# Editing a nanobody against a Chitinophaga DUF306 protein

The target, a DUF306 domain-containing protein from Chitinophaga: MKRMFVMGCLLAAVSTWTACSHSKSATGATSNATSENPSLLYDKDWRLVSMQGELVDTAGMHRIPAIRFGKSDHRVSGNGGCNGMGGTFTVTGDKLHFSPLISTKMACPNLDVENKYFKLLDQATRFEVSEGRLELFNDSGSILLFANP

The starting nanobody: DVQLVESGGGSVQAGGSLRLSCAASGKTSSIDVMGWFRQAPGKEREGVAAGLTYSDSTYYADSVKGRFTVSLDNAENTVYLQMNSLKPEDTALYYCAATVFDGPGGSDPEYYDYWGQGTQVTVSS

In silico complex, binder last:
């Protein structure tokens, strides 16, 4: 539980904190950064970092698994290392819904990472986004973490 | 409904090239994915190359990467497969396939909705 403090904000030379009481809910443990700038989601190449808290082993993969949300066409595209995937999406607040996602279904060896990634994507119901960071959630908790380098 | 017609198959010596074409007709404005599959005798059908019609990205089976190039001509509703450096193991019946995003409860994500009749590619050593 983060301690909220009331502190006048430093404005100009008067040395009074007038904005500190306004920030009482903005703490790391209690704040939801995704509610403040959802536009960070769109039109970026989000590269997969972890699945269910485990870092993704990308050794031997042709591509780093990724996802992109098209703002203008509401289409999602991405890859799981070998295959592409696509579909449509809707966003309302922090809620996220995908159409059934279609894989390209190309023949490749060692699809374990890709198959898990696509299965977890299909479960997503909510997201949180901040500068350079995207996290997807199902009803049970965090399922996917992405970075935008 | 969408119909797919392949052409361009044939026989070629190893090391040679062929270009397959697949023309889509019917309700083509809704096609979201187009690609190529192949089936050699006694083997399961496998995905070869595909692309999303709304993206620049193309995707390949590991066995053909660097030798085959898929391209989409959205204005002509046609997908092409340029096959270079052909090998005898590329001998197969090649199918064009396409799918659409139908909204909630749409197509099964494990397969494509529409298939052509196939065009034979034979590569002799």
């Amino acid at each position: 539980m983060k301690r909220m403090f009331v502190m006048g904000c430093l404005l100009a030379a008067v040395s009074t904190w007038t904005a500190c009481s306004h920030s009482k809910s903005a703490t790391g443990a209690t704040s939801n950064a995704t509610s403040e700038n959802p536009s960070l989601l769109y039109d970026k190449d989000w590269r997969l970092v972890s699945m269910q808290g485990e870092l993704v082993d990308t050794a031997g993969m042709h591509r780093i698994p990724a996802i992109r949300f098209g703002k203008s066409d509401h289409r999602v595209s991405g890859n799981g290392g070998c295959n592409g995937m696509g579909g449509t999406f809707t966003v309302t607040g922090d809620k996220l819904h995908f159409s059934p996602l279609i894989s390209t279904k190309m023949a490749c060896p060692n699809l374990d990472v890709e198959n898990k990634y696509f299965k977890l994507l299909d479960q997503a119901t909510r997201f949180e986004v901040s500068e350079g960071r995207l996290e997807l959630f199902n009803d049970s908790g965090s399922i996917l973490l992405f970075a935008n380098p | 409904d969408v119909q797919l017609v392949e052409s361009g198959g044939g026989s070629v010596q190893a090391g040679g090239s062929l270009r397959l074409s697949c023309a889509a007709s019917g309700k083509t404005s809704s096609i979201d994915v187009m690609g190529w599959f192949r089936q050699a005798p006694g083997k399961e059908r496998e995905g070869v190359a595909a692309g999303l019609t709304y993206s620049d990205s193309t995707y390949y089976a590991d066995s053909v990467k660097g030798r085959f190039t898929v391209s989409l001509d959205n204005a002509e509703n046609t997908v092409y497969l340029q096959m270079n450096s052909l090998k005898p193991e590329d001998t197969a019946l090649y199918y064009c396939a396409a799918t659409v995003f139908d909204g909630p409860g749409g197509s099964d994500p494990e397969y494509y909705d529409y298939w052509g009749q196939g065009t034979q590619v034979t590569v002799s050593s």

Numbering runs sequentially along each chain and follows no antibody scheme. The target site combines glycine-rich strands (between Arg75 and Gly87), a loop carrying Arg63, and a long loop from Pro100 to Pro109. The nanobody lays CDR2 across the strands, while CDR3 and part of the framework meet the long loop.

All structures and binding outcomes here are computed predictions, with nothing measured. Each step edits the working design, the best one so far.

## Step 1: Gly106Val

Under Gly106Val, predicted binding is far worse. Binder Gly106, in CDR3, has no lasting contact with the target, yet the valine variant cannot be placed reliably. Contacts do not explain this; the loop may need glycine's backbone freedom.

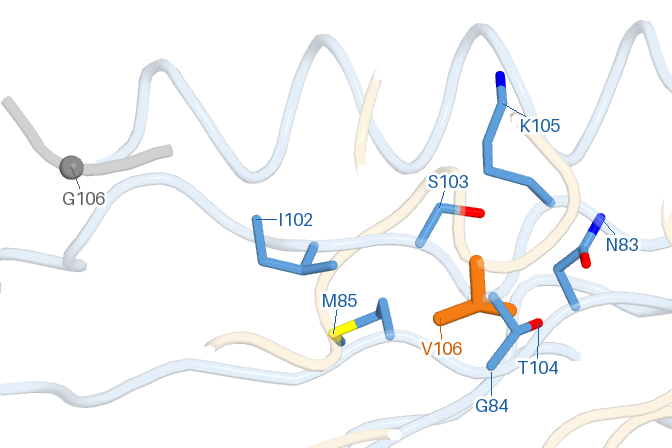
Gly106Val overlaid on the earlier pose, with the old residue gray, the new one orange, and target residues including Ile102 and Thr104 blue. Dashes in these pictures mark polar contacts in a single prediction; a bond that most other predictions lack is treated as absent in the text.

## Step 2: Pro109Val and Tyr112Trp

If Pro109Val and Tyr112Trp are made, the nanobody is expected to bind far worse. In CDR3, Pro109 rests on target Ile102, while Tyr112 lies against target Thr104 and Lys105 and hydrogen-bonds to the Thr104 backbone. The variant has no dependable pose. Losing proline's rigidity or tyrosine's hydroxyl could each be responsible.

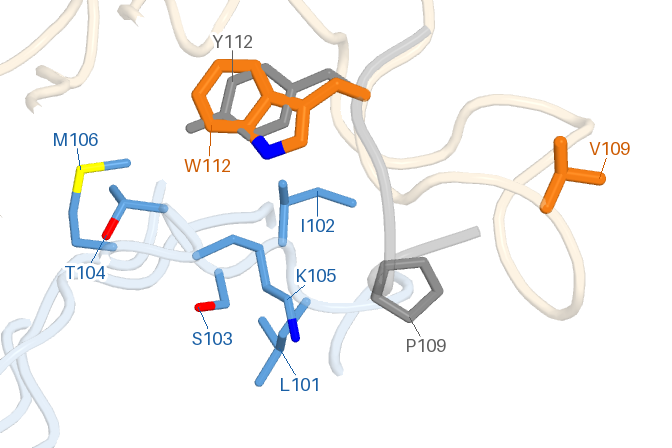
Pro109Val and Tyr112Trp overlaid on the earlier pose, beside target Leu101 through Met106.

## Step 3: Tyr59Leu

Applied to the working design, Tyr59Leu strongly disfavors predicted binding. Tyr59, in CDR2, nestles among target Arg63, Asn79, Asn83, Gly84 and Thr104 and hydrogen-bonds to the Gly78 backbone. Leucine lacks its reach, flat ring and hydroxyl, and no convincing complex emerges.

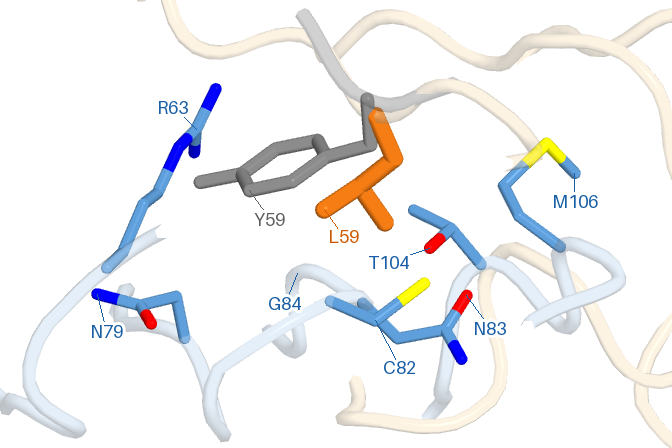
Tyr59Leu overlaid on the earlier pose, near target Arg63, Asn79 and Asn83.

## Step 4: Tyr59Ala

With Tyr59Ala, modelled binding is worse. Of tyrosine's target partners, the small alanine keeps only Thr104. The nanobody shifts, gaining contacts with target Met85, Ile102 and Thr104 but losing its salt bridge to Arg75 and a backbone hydrogen bond to Ala107. Tyrosine appears to help position the whole binder.

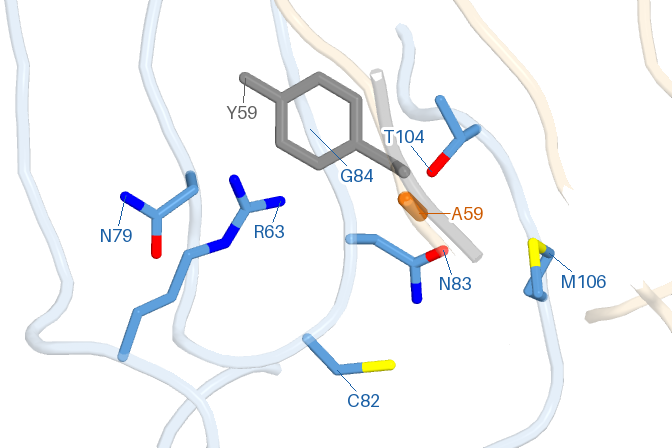
Tyr59Ala, with target residues including Arg63, Gly84 and Thr104.

## Step 5: Asp32His and Tyr54Gln

If Asp32His and Tyr54Gln are introduced, predicted binding falls sharply. Asp32, in CDR1, forms the salt bridge with target Arg75. Tyr54, in CDR2, leans on that arginine and hydrogen-bonds to the target backbone at Val76 and Gly87. With both the charge and the ring gone, the pose is uncertain, and neither edit can be blamed alone.

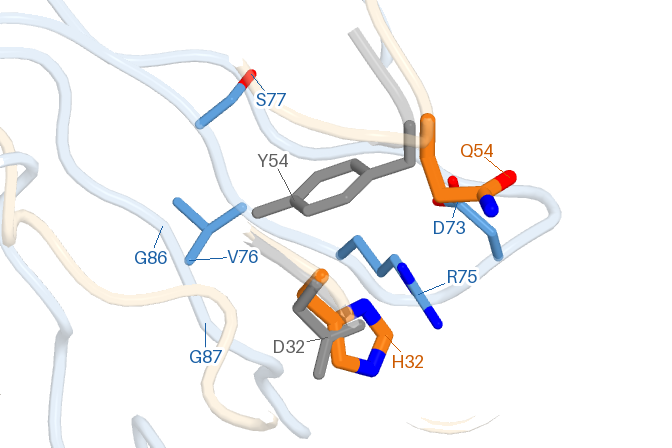
Asp32His and Tyr54Gln overlaid on the earlier pose, near target Arg75, Val76 and Gly87.

## Step 6: Tyr54Met and Tyr59Arg

Applied together, Tyr54Met and Tyr59Arg heavily disfavor modelled binding. Both CDR2 tyrosines are gone from the strands, and the nanobody docks differently: Met54 meets target Arg133 and Ala147, while Arg59 meets target Leu55, Val56 and Asp57. These new contacts apparently cannot replace the old ones.

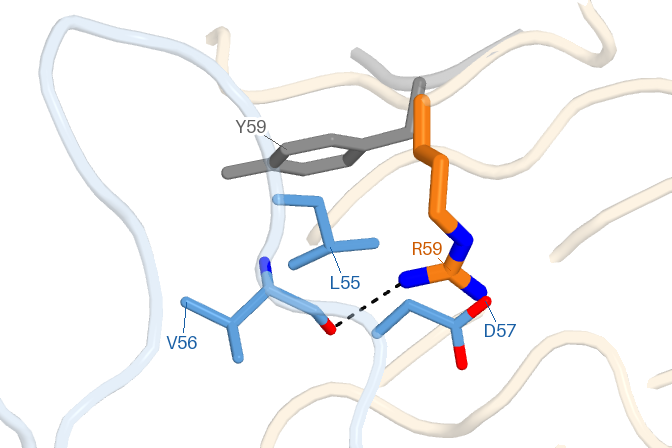
Tyr59Arg near target Leu55, Val56 and Asp57, with the old binder overlaid on the new pose.

## Step 7: Tyr112Met

Under Tyr112Met, computed binding is worse. Methionine only grazes target Lys105 and loses tyrosine's packing and hydrogen bond at Thr104, a plausible cause. Elsewhere, binder Thr99 gains contact with target Ile102, while binder Glu46 leaves target Ala107.

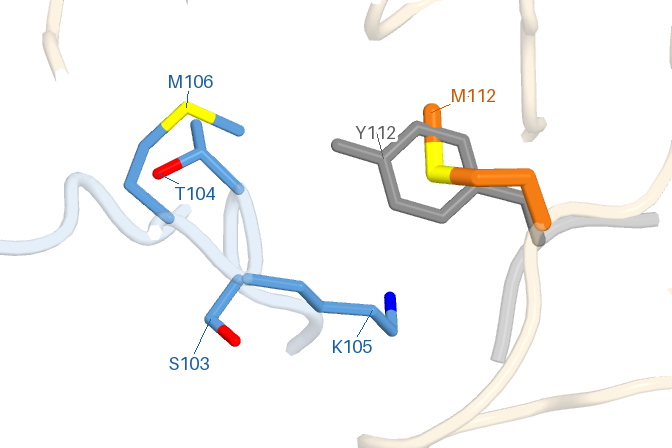
Tyr112Met beside target Ser103 through Met106.

## Step 8: Val33Ile

If Val33Ile is made, the nanobody is predicted to bind better. Val33, in CDR1, just brushes target Ile102 and Thr104, whereas isoleucine settles against both. Its extra carbon probably fills a small gap while preserving the branched shape. The working design now carries Ile33.

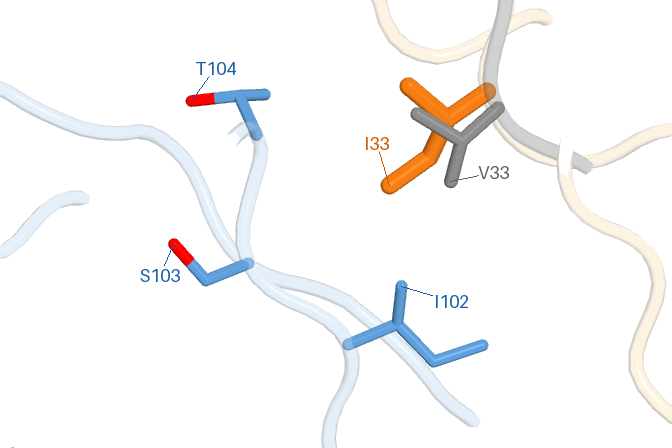
Val33Ile beside target Ile102, Ser103 and Thr104.

## Step 9: Asp32Phe

Applied to the working design, Asp32Phe strongly disfavors predicted binding. Bulky, uncharged phenylalanine cannot form aspartate's salt bridge with target Arg75, and no reliable pose is found. This single edit suggests that the charge pair matters, although crowding may contribute.

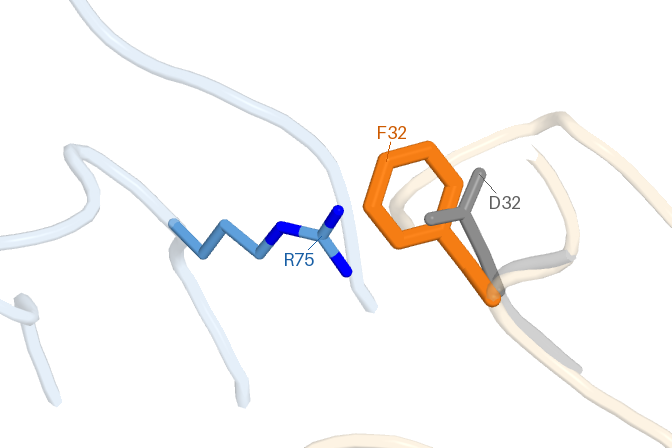
Asp32Phe overlaid on the earlier pose, beside target Arg75.

## Step 10: Ser57Ala and Thr99Gly

Under Ser57Ala and Thr99Gly, modelled binding is far worse. Beforehand, CDR2's Ser57 has no persistent target partner and CDR3's Thr99 only skims target Ile102. Afterward the pose differs, with Ala57 against target Gly53 and Leu55 and Gly99 making no stable contact. So little contact is lost at these positions that altered loop shape seems a likelier cause.

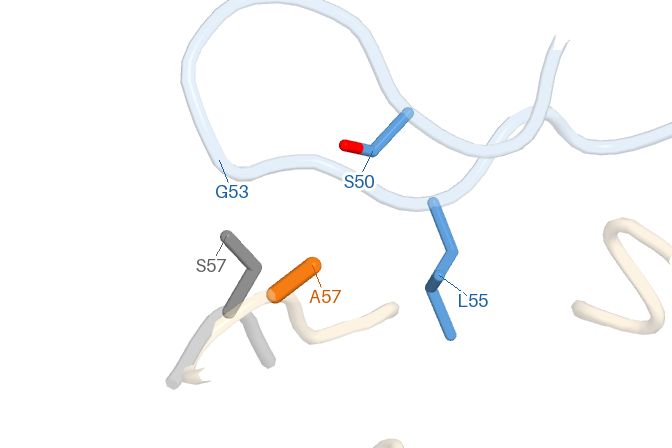
Ser57Ala near target Ser50, Gly53 and Leu55, with the old binder overlaid on the new pose.

## Step 11: Tyr59Met

If Tyr59Met is made, binding is expected to be far worse. Tyrosine's seat between target Arg63 and Thr104 gives way to an unresolved pose. Flexible methionine joins leucine and alanine in suggesting that hydrophobicity alone is insufficient here.

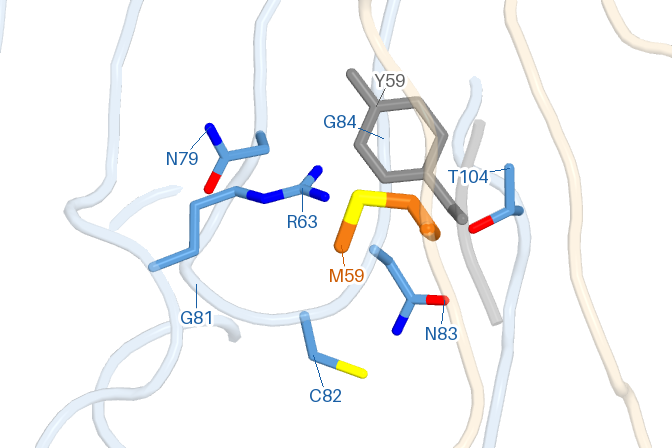
Tyr59Met, with target residues including Arg63, Asn79 and Thr104.

## Step 12: Thr99Arg

Applied to the working design, Thr99Arg greatly weakens predicted binding. Threonine's light touch on target Ile102 disappears, and arginine finds no lasting target partner. As the pose shifts, binder Phe101 leaves target Gly87 and Ile102, and binder Pro109 loses a backbone hydrogen bond to target Lys105. The long, charged side chain may displace CDR3.

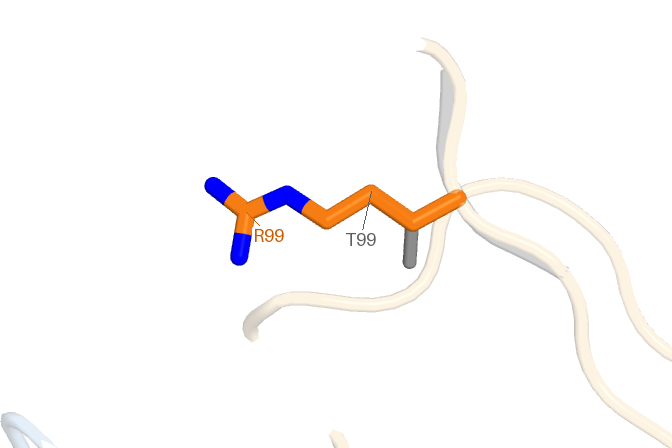
Thr99Arg, with the old binder overlaid on the new pose and no target residue near enough to draw.

## Step 13: Leu52Phe and Gly103Glu

Under Leu52Phe and Gly103Glu, computed binding is better. In CDR2, Leu52 touches target Ser77, whereas Phe52 spreads over target Gly84, Met85, Gly86, Ile102 and Thr104. Glycines leave backbone exposed, which suits a flat ring. CDR3 position 103 has no regular target contact before or after, and binder Tyr54 loses its hydrogen bond to target Val76. The edits' contributions cannot be separated, and both are carried forward.

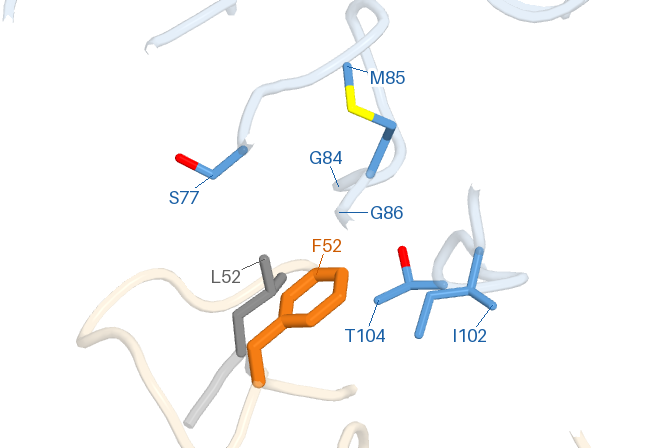
Leu52Phe near target Ser77, Gly84 through Gly86, Ile102 and Thr104.

## Step 14: Tyr59Leu

If Tyr59Leu is made in this updated design, predicted binding is again far worse. Tyrosine still contacts target Arg63, Gly78, Asn83, Gly84 and Thr104, while leucine yields no trustworthy pose. The retained edits do not appear to compensate.

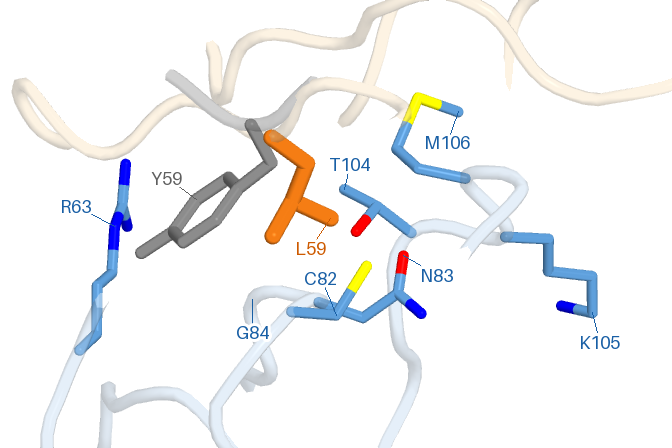
Tyr59Leu overlaid on the earlier pose, near target Arg63, Gly84 and Thr104.

## Step 15: Ser30Gly

Applied to the working design, Ser30Gly favors predicted binding and is kept. Neither residue at this CDR1 position consistently touches the target, and binder Tyr59 loses its hydrogen bond to target Gly78. The contacts leave the gain unexplained; glycine may let the loop relax.

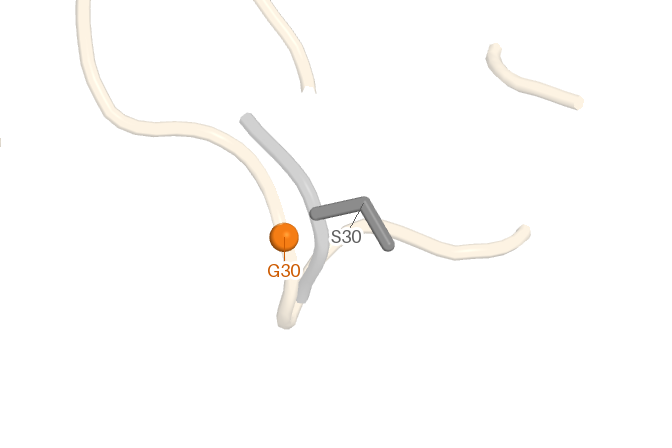
Ser30Gly, with no target residue near enough to draw.

## The resulting design

The best design carries Ser30Gly, Val33Ile, Leu52Phe and Gly103Glu. It has a confidently modelled interface and is predicted to bind far better than the starting nanobody.

Its sequence: DVQLVESGGGSVQAGGSLRLSCAASGKTSGIDIMGWFRQAPGKEREGVAAGFTYSDSTYYADSVKGRFTVSLDNAENTVYLQMNSLKPEDTALYYCAATVFDEPGGSDPEYYDYWGQGTQVTVSS

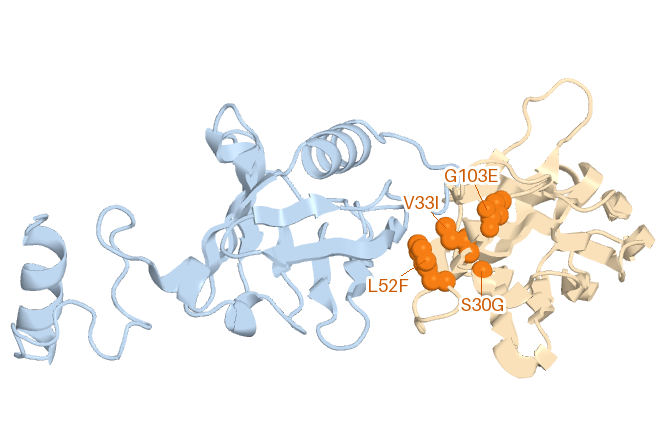
The final complex, with the target pale blue, the binder pale orange, and side chains that differ from the start as orange spheres.

## What this target wants

The predictions favor aromatic CDR2 residues over the glycine-rich strands: Phe52, Tyr54 and Tyr59, although positions 52 and 54 are tested only in paired edits. Tyr59's ring may matter more than its hydrogen bond, which the final design lacks. Binder position 32 appears to need an acidic partner for target Arg75, and position 33 a branched hydrophobic side chain long enough to reach target Ile102 and Thr104.

Along the target's long loop, binder Thr99 and Tyr111 cover Ile102, binder Phe37 and Ala50 meet Met106, and the backbones of binder Gly47 and Asp62 hydrogen-bond to Ala107. Of these binder positions, only 99 is tested.

The predictions disfavor aliphatic replacements at binder position 59, phenylalanine at 32, arginine at 99 and methionine at 112. They also favor glycine over serine at 30 and over valine at 106, so loop positions deserve care even without steady contact with the target.